The target is the addiction module toxin RelE from Coriobacteriia.

Target sequence: MPSVELRIADEFVEALAEVYSEHVLAGIEMALNSLKLFPESGSPRVRQSLIARYGEGLRQLVVSHFVIVYRYRSNTVDALALVYGPTIV

Starting nanobody, numbered sequentially along the chain: QLQLVESGGGLVQAGGSMRLSCAASGTGYFYIMGWHRQAPGKQRELVAKIASRRTEYDDSVKGRFTISRDNTKNTVYLQMNSLKVEDTAVYYCAANEILDGIRLYWGQGTQVTVSS

All structures and binding outcomes here come from computation, not from measurement.

Checked in silico, S52R looks like a downgrade for the binder. Ser52, in CDR2, lies against target Asp10, Val13 and Glu14, hydrogen bonding to Asp10 and making a backbone hydrogen bond with Glu14. The mutant cannot be placed reliably on the target. Arginine complements the nearby acidic side chains in charge, but is probably too long for a site this close to the target helix. The starting design remains the parent.

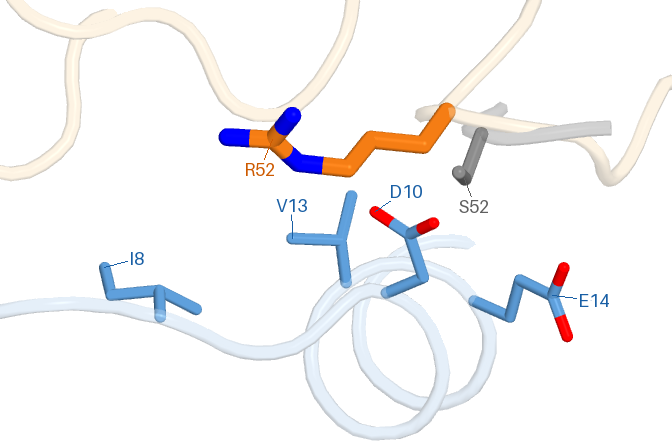
S52R beside target Asp10, Val13 and Glu14, with the old side chain in gray, the new one in orange and target residues in blue. Dashes in these pictures mark polar contacts in a single prediction; the text goes by what most predictions agree on, which may be fewer bonds.

If G101R is introduced, the predicted verdict is impaired binding. Gly101, in CDR3, makes a backbone hydrogen bond with target Glu29, and no dependable complex emerges once it is replaced. Arginine could in principle pair with that glutamate, but the loop may need glycine's small size or flexibility to approach it.

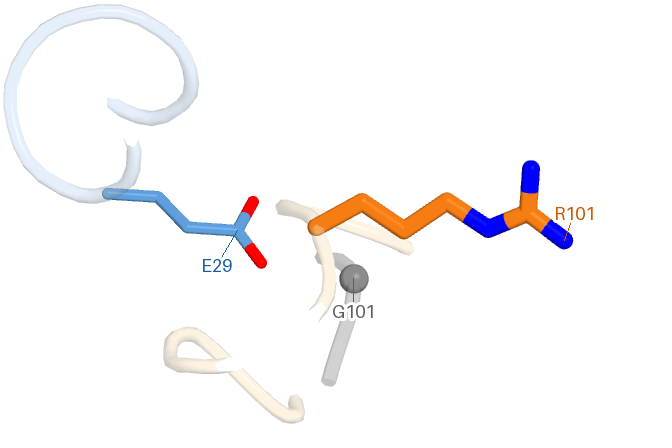
G101R next to target Glu29.

With Y29G+E56D+I102F in the binder, binding is expected to weaken. In the parent, CDR1 Tyr29 rests on target Ile8 and hydrogen bonds to the backbone of target Leu6, CDR3 Ile102 meets target Leu25 and Glu29, and CDR2 Glu56 has no lasting contact. The mutant's position is uncertain. Losing the tyrosine ring is a plausible cost, but the three effects cannot be separated.

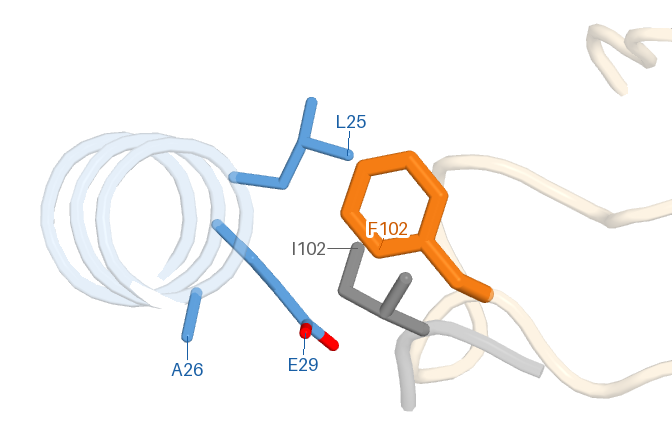
I102F with target Leu25, Ala26 and Glu29.

In silico, I32L+S52G+R54Q looks like a major upgrade, and it becomes the parent. In CDR1, Leu32 sits on target Ala17 as isoleucine did. Gly52 gives up serine's hydrogen bonds and only grazes the helix. Gln54, also in CDR2, leans on target Glu14 without arginine's salt bridges to Glu14 and Glu18.

Elsewhere, binder Arg53 gains a salt bridge to target Glu14, Tyr31 reaches target Val13, Tyr29 moves its hydrogen bond to the backbone of target Ile8, and Ile102 leaves target Glu29. A smaller residue at 52 may let the loops settle more favorably, although no single substitution can take the credit.

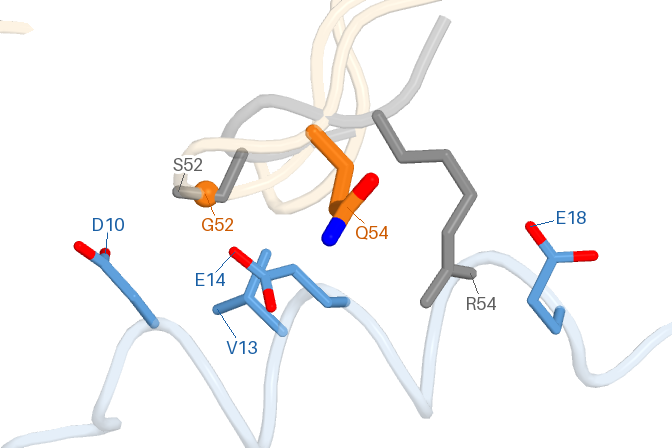
S52G+R54Q facing target Asp10, Val13, Glu14 and Glu18.

For G52R+Q54L+G101T, the computed verdict is severe impairment, with no trustworthy bound structure. Both binder glycines lie near the target, Gly52 by Asp10, Val13 and Glu14, and Gly101 by Glu29, so added side chains may crowd either site. Leucine at 54 also puts a nonpolar group where glutamine met target Glu14. Any of these could contribute.

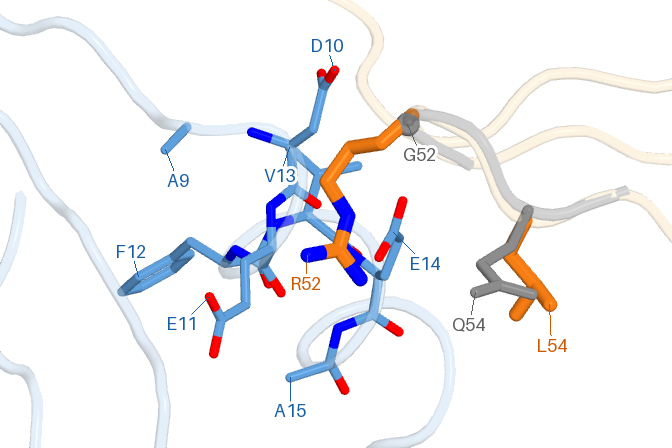
G52R+Q54L overlaid on the parent's pose, near target Asp10, Val13 and Glu14.

If I98Y is introduced into the binder, binding is predicted to weaken sharply. Ile98, in CDR3, nestles against target Leu16, Glu29 and Leu32, a largely nonpolar patch. The mutant finds no clear binding mode, perhaps because tyrosine's long, rigid ring does not fit where a compact aliphatic chain does.

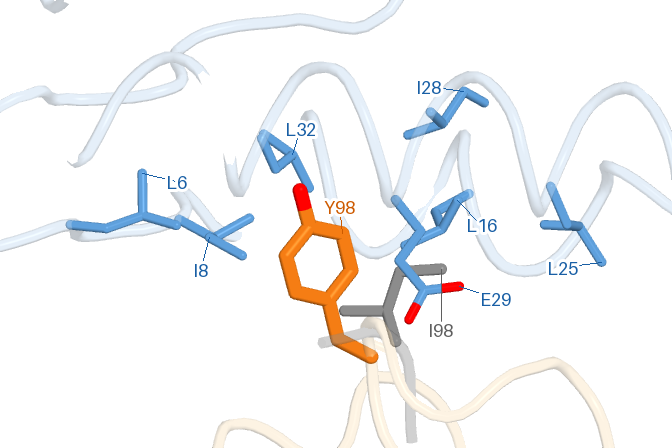
I98Y overlaid on the parent's pose, among target Leu16, Leu25, Glu29 and Leu32.

Modelled, L99N looks like a large downgrade. CDR3 Leu99 contacts target Leu6 and Leu32 and makes a backbone hydrogen bond with target Asn33. Asparagine could keep a backbone bond, but its polar amide is a poor partner for two leucines, which may be why the mutant has no well-defined placement.

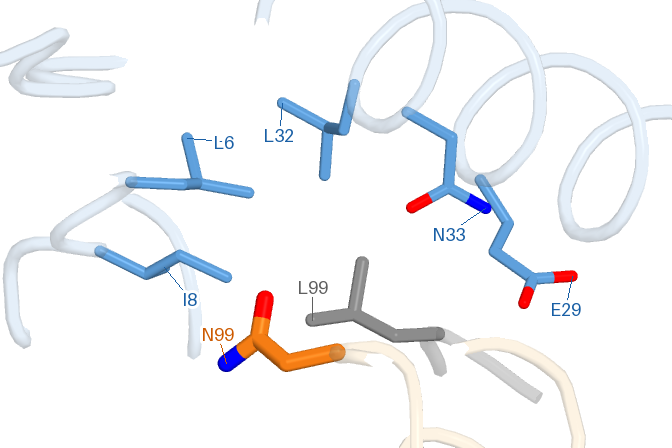
L99N with target Leu6, Leu32 and Asn33.

If I98D is introduced, the expected verdict is heavy impairment. The complex becomes uncertain, and the likely cost is burying a charge beside target Leu16 and Leu32, close to the like-charged Glu29. Together with the tyrosine result, this suggests that binder position 98 needs both moderate size and nonpolar character.

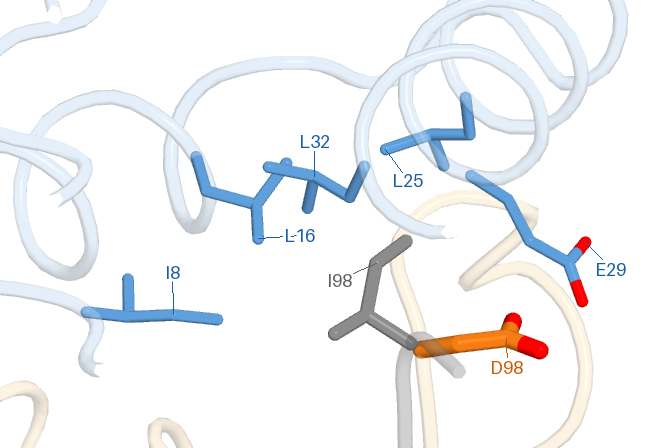
I98D overlaid on the parent's pose, by target Leu16, Glu29 and Leu32.

With Y29W in the binder, predicted binding falls steeply. The parent's Tyr29 covers target Ile8 and Val13 and hydrogen bonds to the Ile8 backbone, while the mutant does not dock convincingly. Tryptophan is still aromatic, but it is bulkier and lacks the hydroxyl, so it probably cannot reproduce that combination.

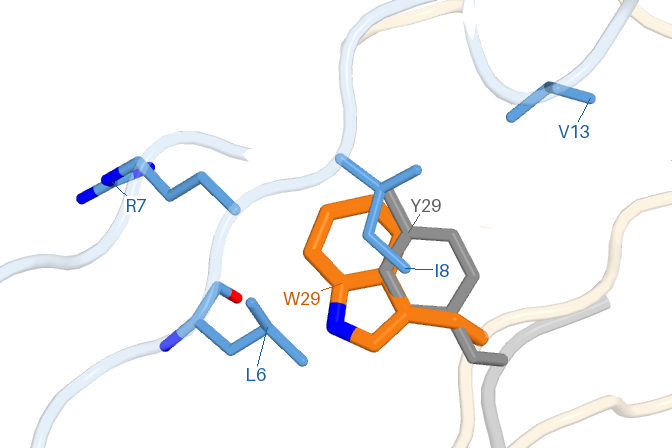
Y29W near target Leu6, Arg7, Ile8 and Val13.

Checked computationally, A51N+L99K+G101N looks like a severe downgrade, and its bound geometry is unresolved. CDR2 Ala51 only brushes target Val13, Glu14 and Ala17 in the parent. Lysine at 99 brings charge to the spot facing target Leu6 and Leu32, and asparagine at 101 replaces the glycine bonded to target Glu29. Both CDR3 positions have already proved sensitive, so this says little about position 51.

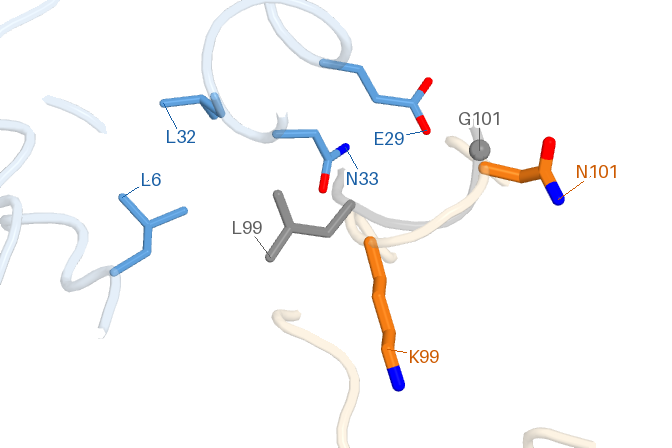
L99K+G101N overlaid on the parent's pose, with target Leu6, Glu29, Leu32 and Asn33.

For G52N, the modelled verdict is greatly impaired binding. Binder Gly52 skims target Asp10, Val13 and Glu14, and asparagine yields no reliable arrangement against them. As with arginine here, the simplest reading is a lack of room: light contact need not mean space to fill.

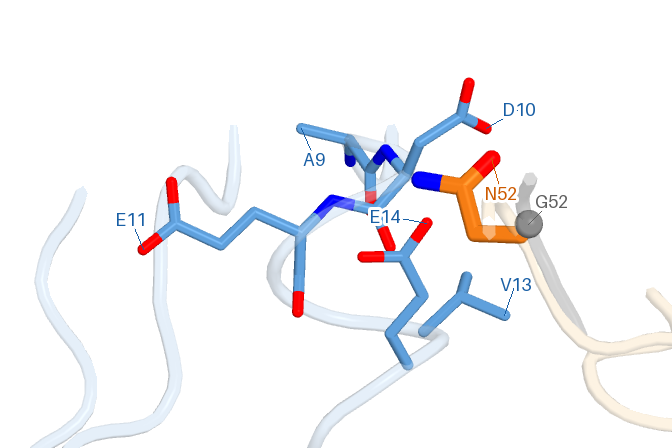
G52N overlaid on the parent's pose, beside target Asp10, Val13 and Glu14.

If A51R+R53K+I98R is introduced, binding is expected to be much weaker. Arginine adds bulk at 51, close to the target helix, and charge at 98, where isoleucine met target Leu16 and Leu32. Lysine keeps the charge of CDR2 Arg53 but may pair differently with target Glu14. With no credible structure for the mutant, the loss cannot be assigned to one substitution.

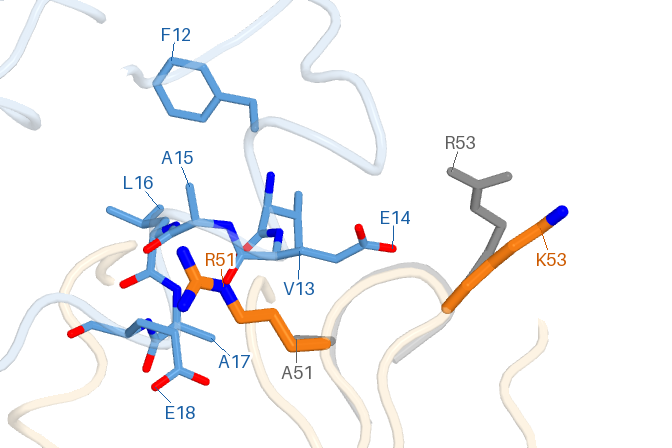
A51R+R53K overlaid on the parent's pose, along target Val13, Glu14, Ala17 and Glu18.

In silico, I102T looks like a big step down. Binder Ile102 has no persistent target contact in this parent, and the mutant's placement is unclear, so the contacts do not explain the result.

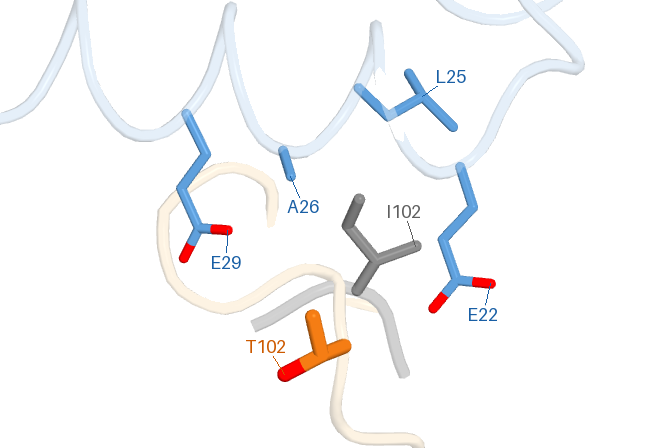
I102T near target Glu22, Leu25, Ala26 and Glu29.

If D100N is introduced, the predicted verdict is improvement, and the substitution is carried forward. CDR3 Asp100 hardly engages target Glu29, whereas Asn100 makes a backbone hydrogen bond with it. Neighboring binder Leu99 gains one too, although Tyr29 loses its hydrogen bond to target Ile8. Removing a negative charge while keeping the shape probably lets the loop approach the glutamate.

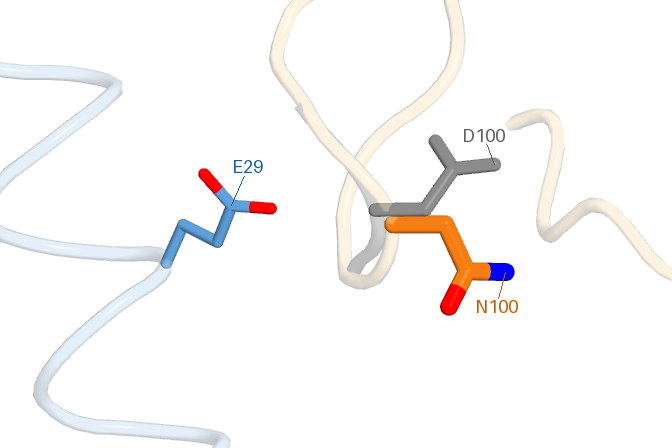
D100N opposite target Glu29.

With Y31M in the binder, computed binding weakens greatly. CDR1 Tyr31 lies across target Leu16 and Ala17, and the mutant has no settled position on the target. Methionine is hydrophobic, but its flexible chain may be a poor replacement for a broad, flat ring on this helix face.

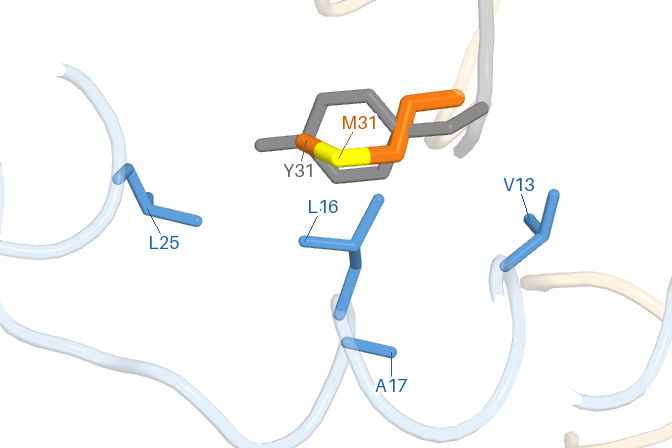
Y31M with target Val13, Leu16, Ala17 and Leu25.

Modelled, L32F looks like a major downgrade. Binder Leu32 touches target Ala17, a contact that isoleucine also makes. Phenylalanine leaves the complex in doubt, suggesting that the gap takes an aliphatic side chain but not a larger ring.

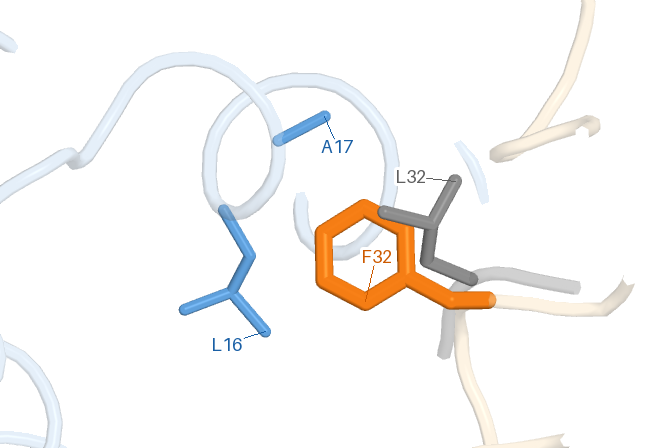
L32F beside target Leu16 and Ala17.

For I102M, the computed verdict is strong impairment. The parent's Ile102 now contacts target Leu25, and methionine reaches both Leu25 and Glu29. However, binder Leu99 loses its backbone hydrogen bonds with target Glu29 and Asn33, and binder Ile98 trades target Glu29 for Ile8. The added local contact appears to come at the expense of how the rest of CDR3 sits.

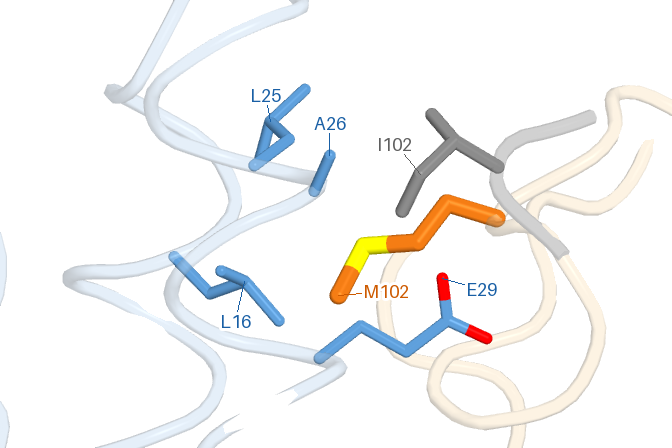
I102M among target Leu16, Leu25, Ala26 and Glu29.

If Q54R is introduced into the binder, binding is predicted to improve, and this mutant becomes the parent. Arg54 keeps glutamine's contact with target Glu14 and adds a salt bridge to Glu18, as suits a long, positive side chain on an acidic helix face. This restores the starting residue, which suggests that the earlier triple mutant owed its gain to I32L, S52G or both.

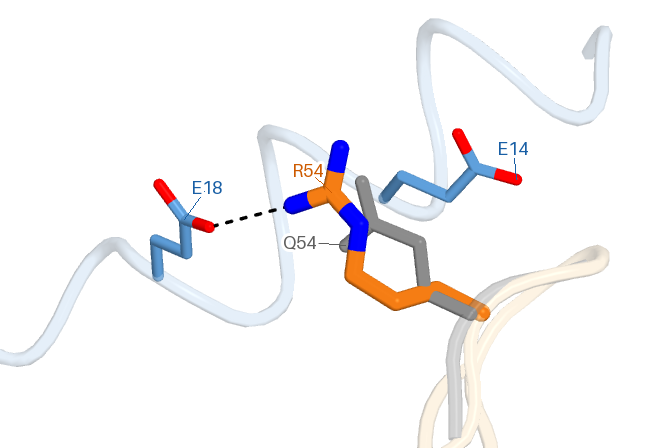
Q54R facing target Glu14 and Glu18.

Checked in silico, I98V+L99F+N100D looks like a steep downgrade, with no dependable bound structure. Valine shortens the side chain against target Leu16 and Glu29, phenylalanine enlarges the one against target Leu6 and Leu32, and aspartate returns a negative charge to where Asn100 bonded with target Glu29. Each is a plausible cost, but their shares are unknown.

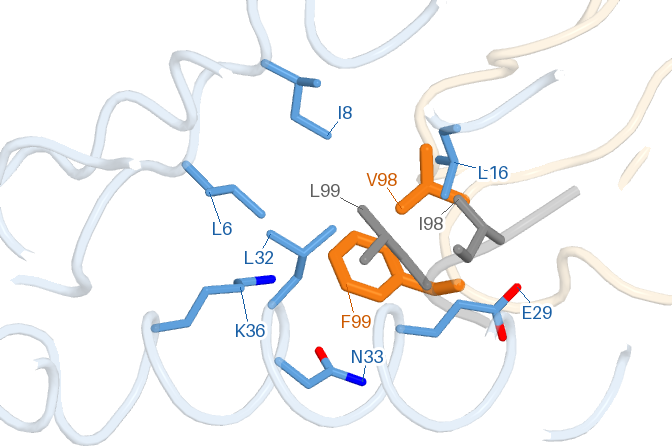
I98V+L99F with target Leu6, Leu16, Glu29 and Leu32.

The best design overall carries I32L+S52G+D100N and is predicted to bind far better than the starting nanobody, with a confidently modelled interface.

Final sequence: QLQLVESGGGLVQAGGSMRLSCAASGTGYFYLMGWHRQAPGKQRELVAKIAGRRTEYDDSVKGRFTISRDNTKNTVYLQMNSLKVEDTAVYYCAANEILNGIRLYWGQGTQVTVSS

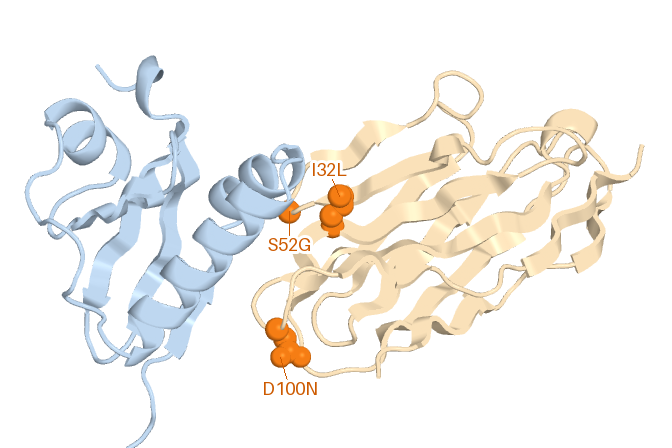
The whole final complex, with the target in pale blue, the binder in pale orange and side chains that differ from the start as orange spheres.

Against this target, the predictions favor closely fitted nonpolar side chains flanked by groups that suit acidic residues. In CDR3, that means isoleucine at 98 against target Leu16 and Glu29, leucine at 99 against target Leu6 and Leu32, and isoleucine at 102 against target Leu25 and Glu29. Binder positions 99 to 101 make backbone hydrogen bonds with target Glu29, and do best with neutral asparagine at 100 and glycine at 101.

In CDR1, the predictions favor tyrosine at 29 over target Ile8 and Val13, tyrosine at 31 over target Leu16 and Ala17, and an aliphatic residue at 32. In CDR2, they favor a very small residue at 52 and arginines at 53 and 54, which pair with target Asp10 and Glu18 in the final model. Leu32 and Gly52 are supported only as a pair, and Arg53 is never varied alone.

The changes to avoid, on these predictions, are added bulk at binder positions 32, 52 and 101, polar or charged groups at 98 and 99, and negative charge near target Glu29. Even mild-looking exchanges such as Y29W and I102M carry a large computed penalty, so shape seems to matter as much as hydrophobicity.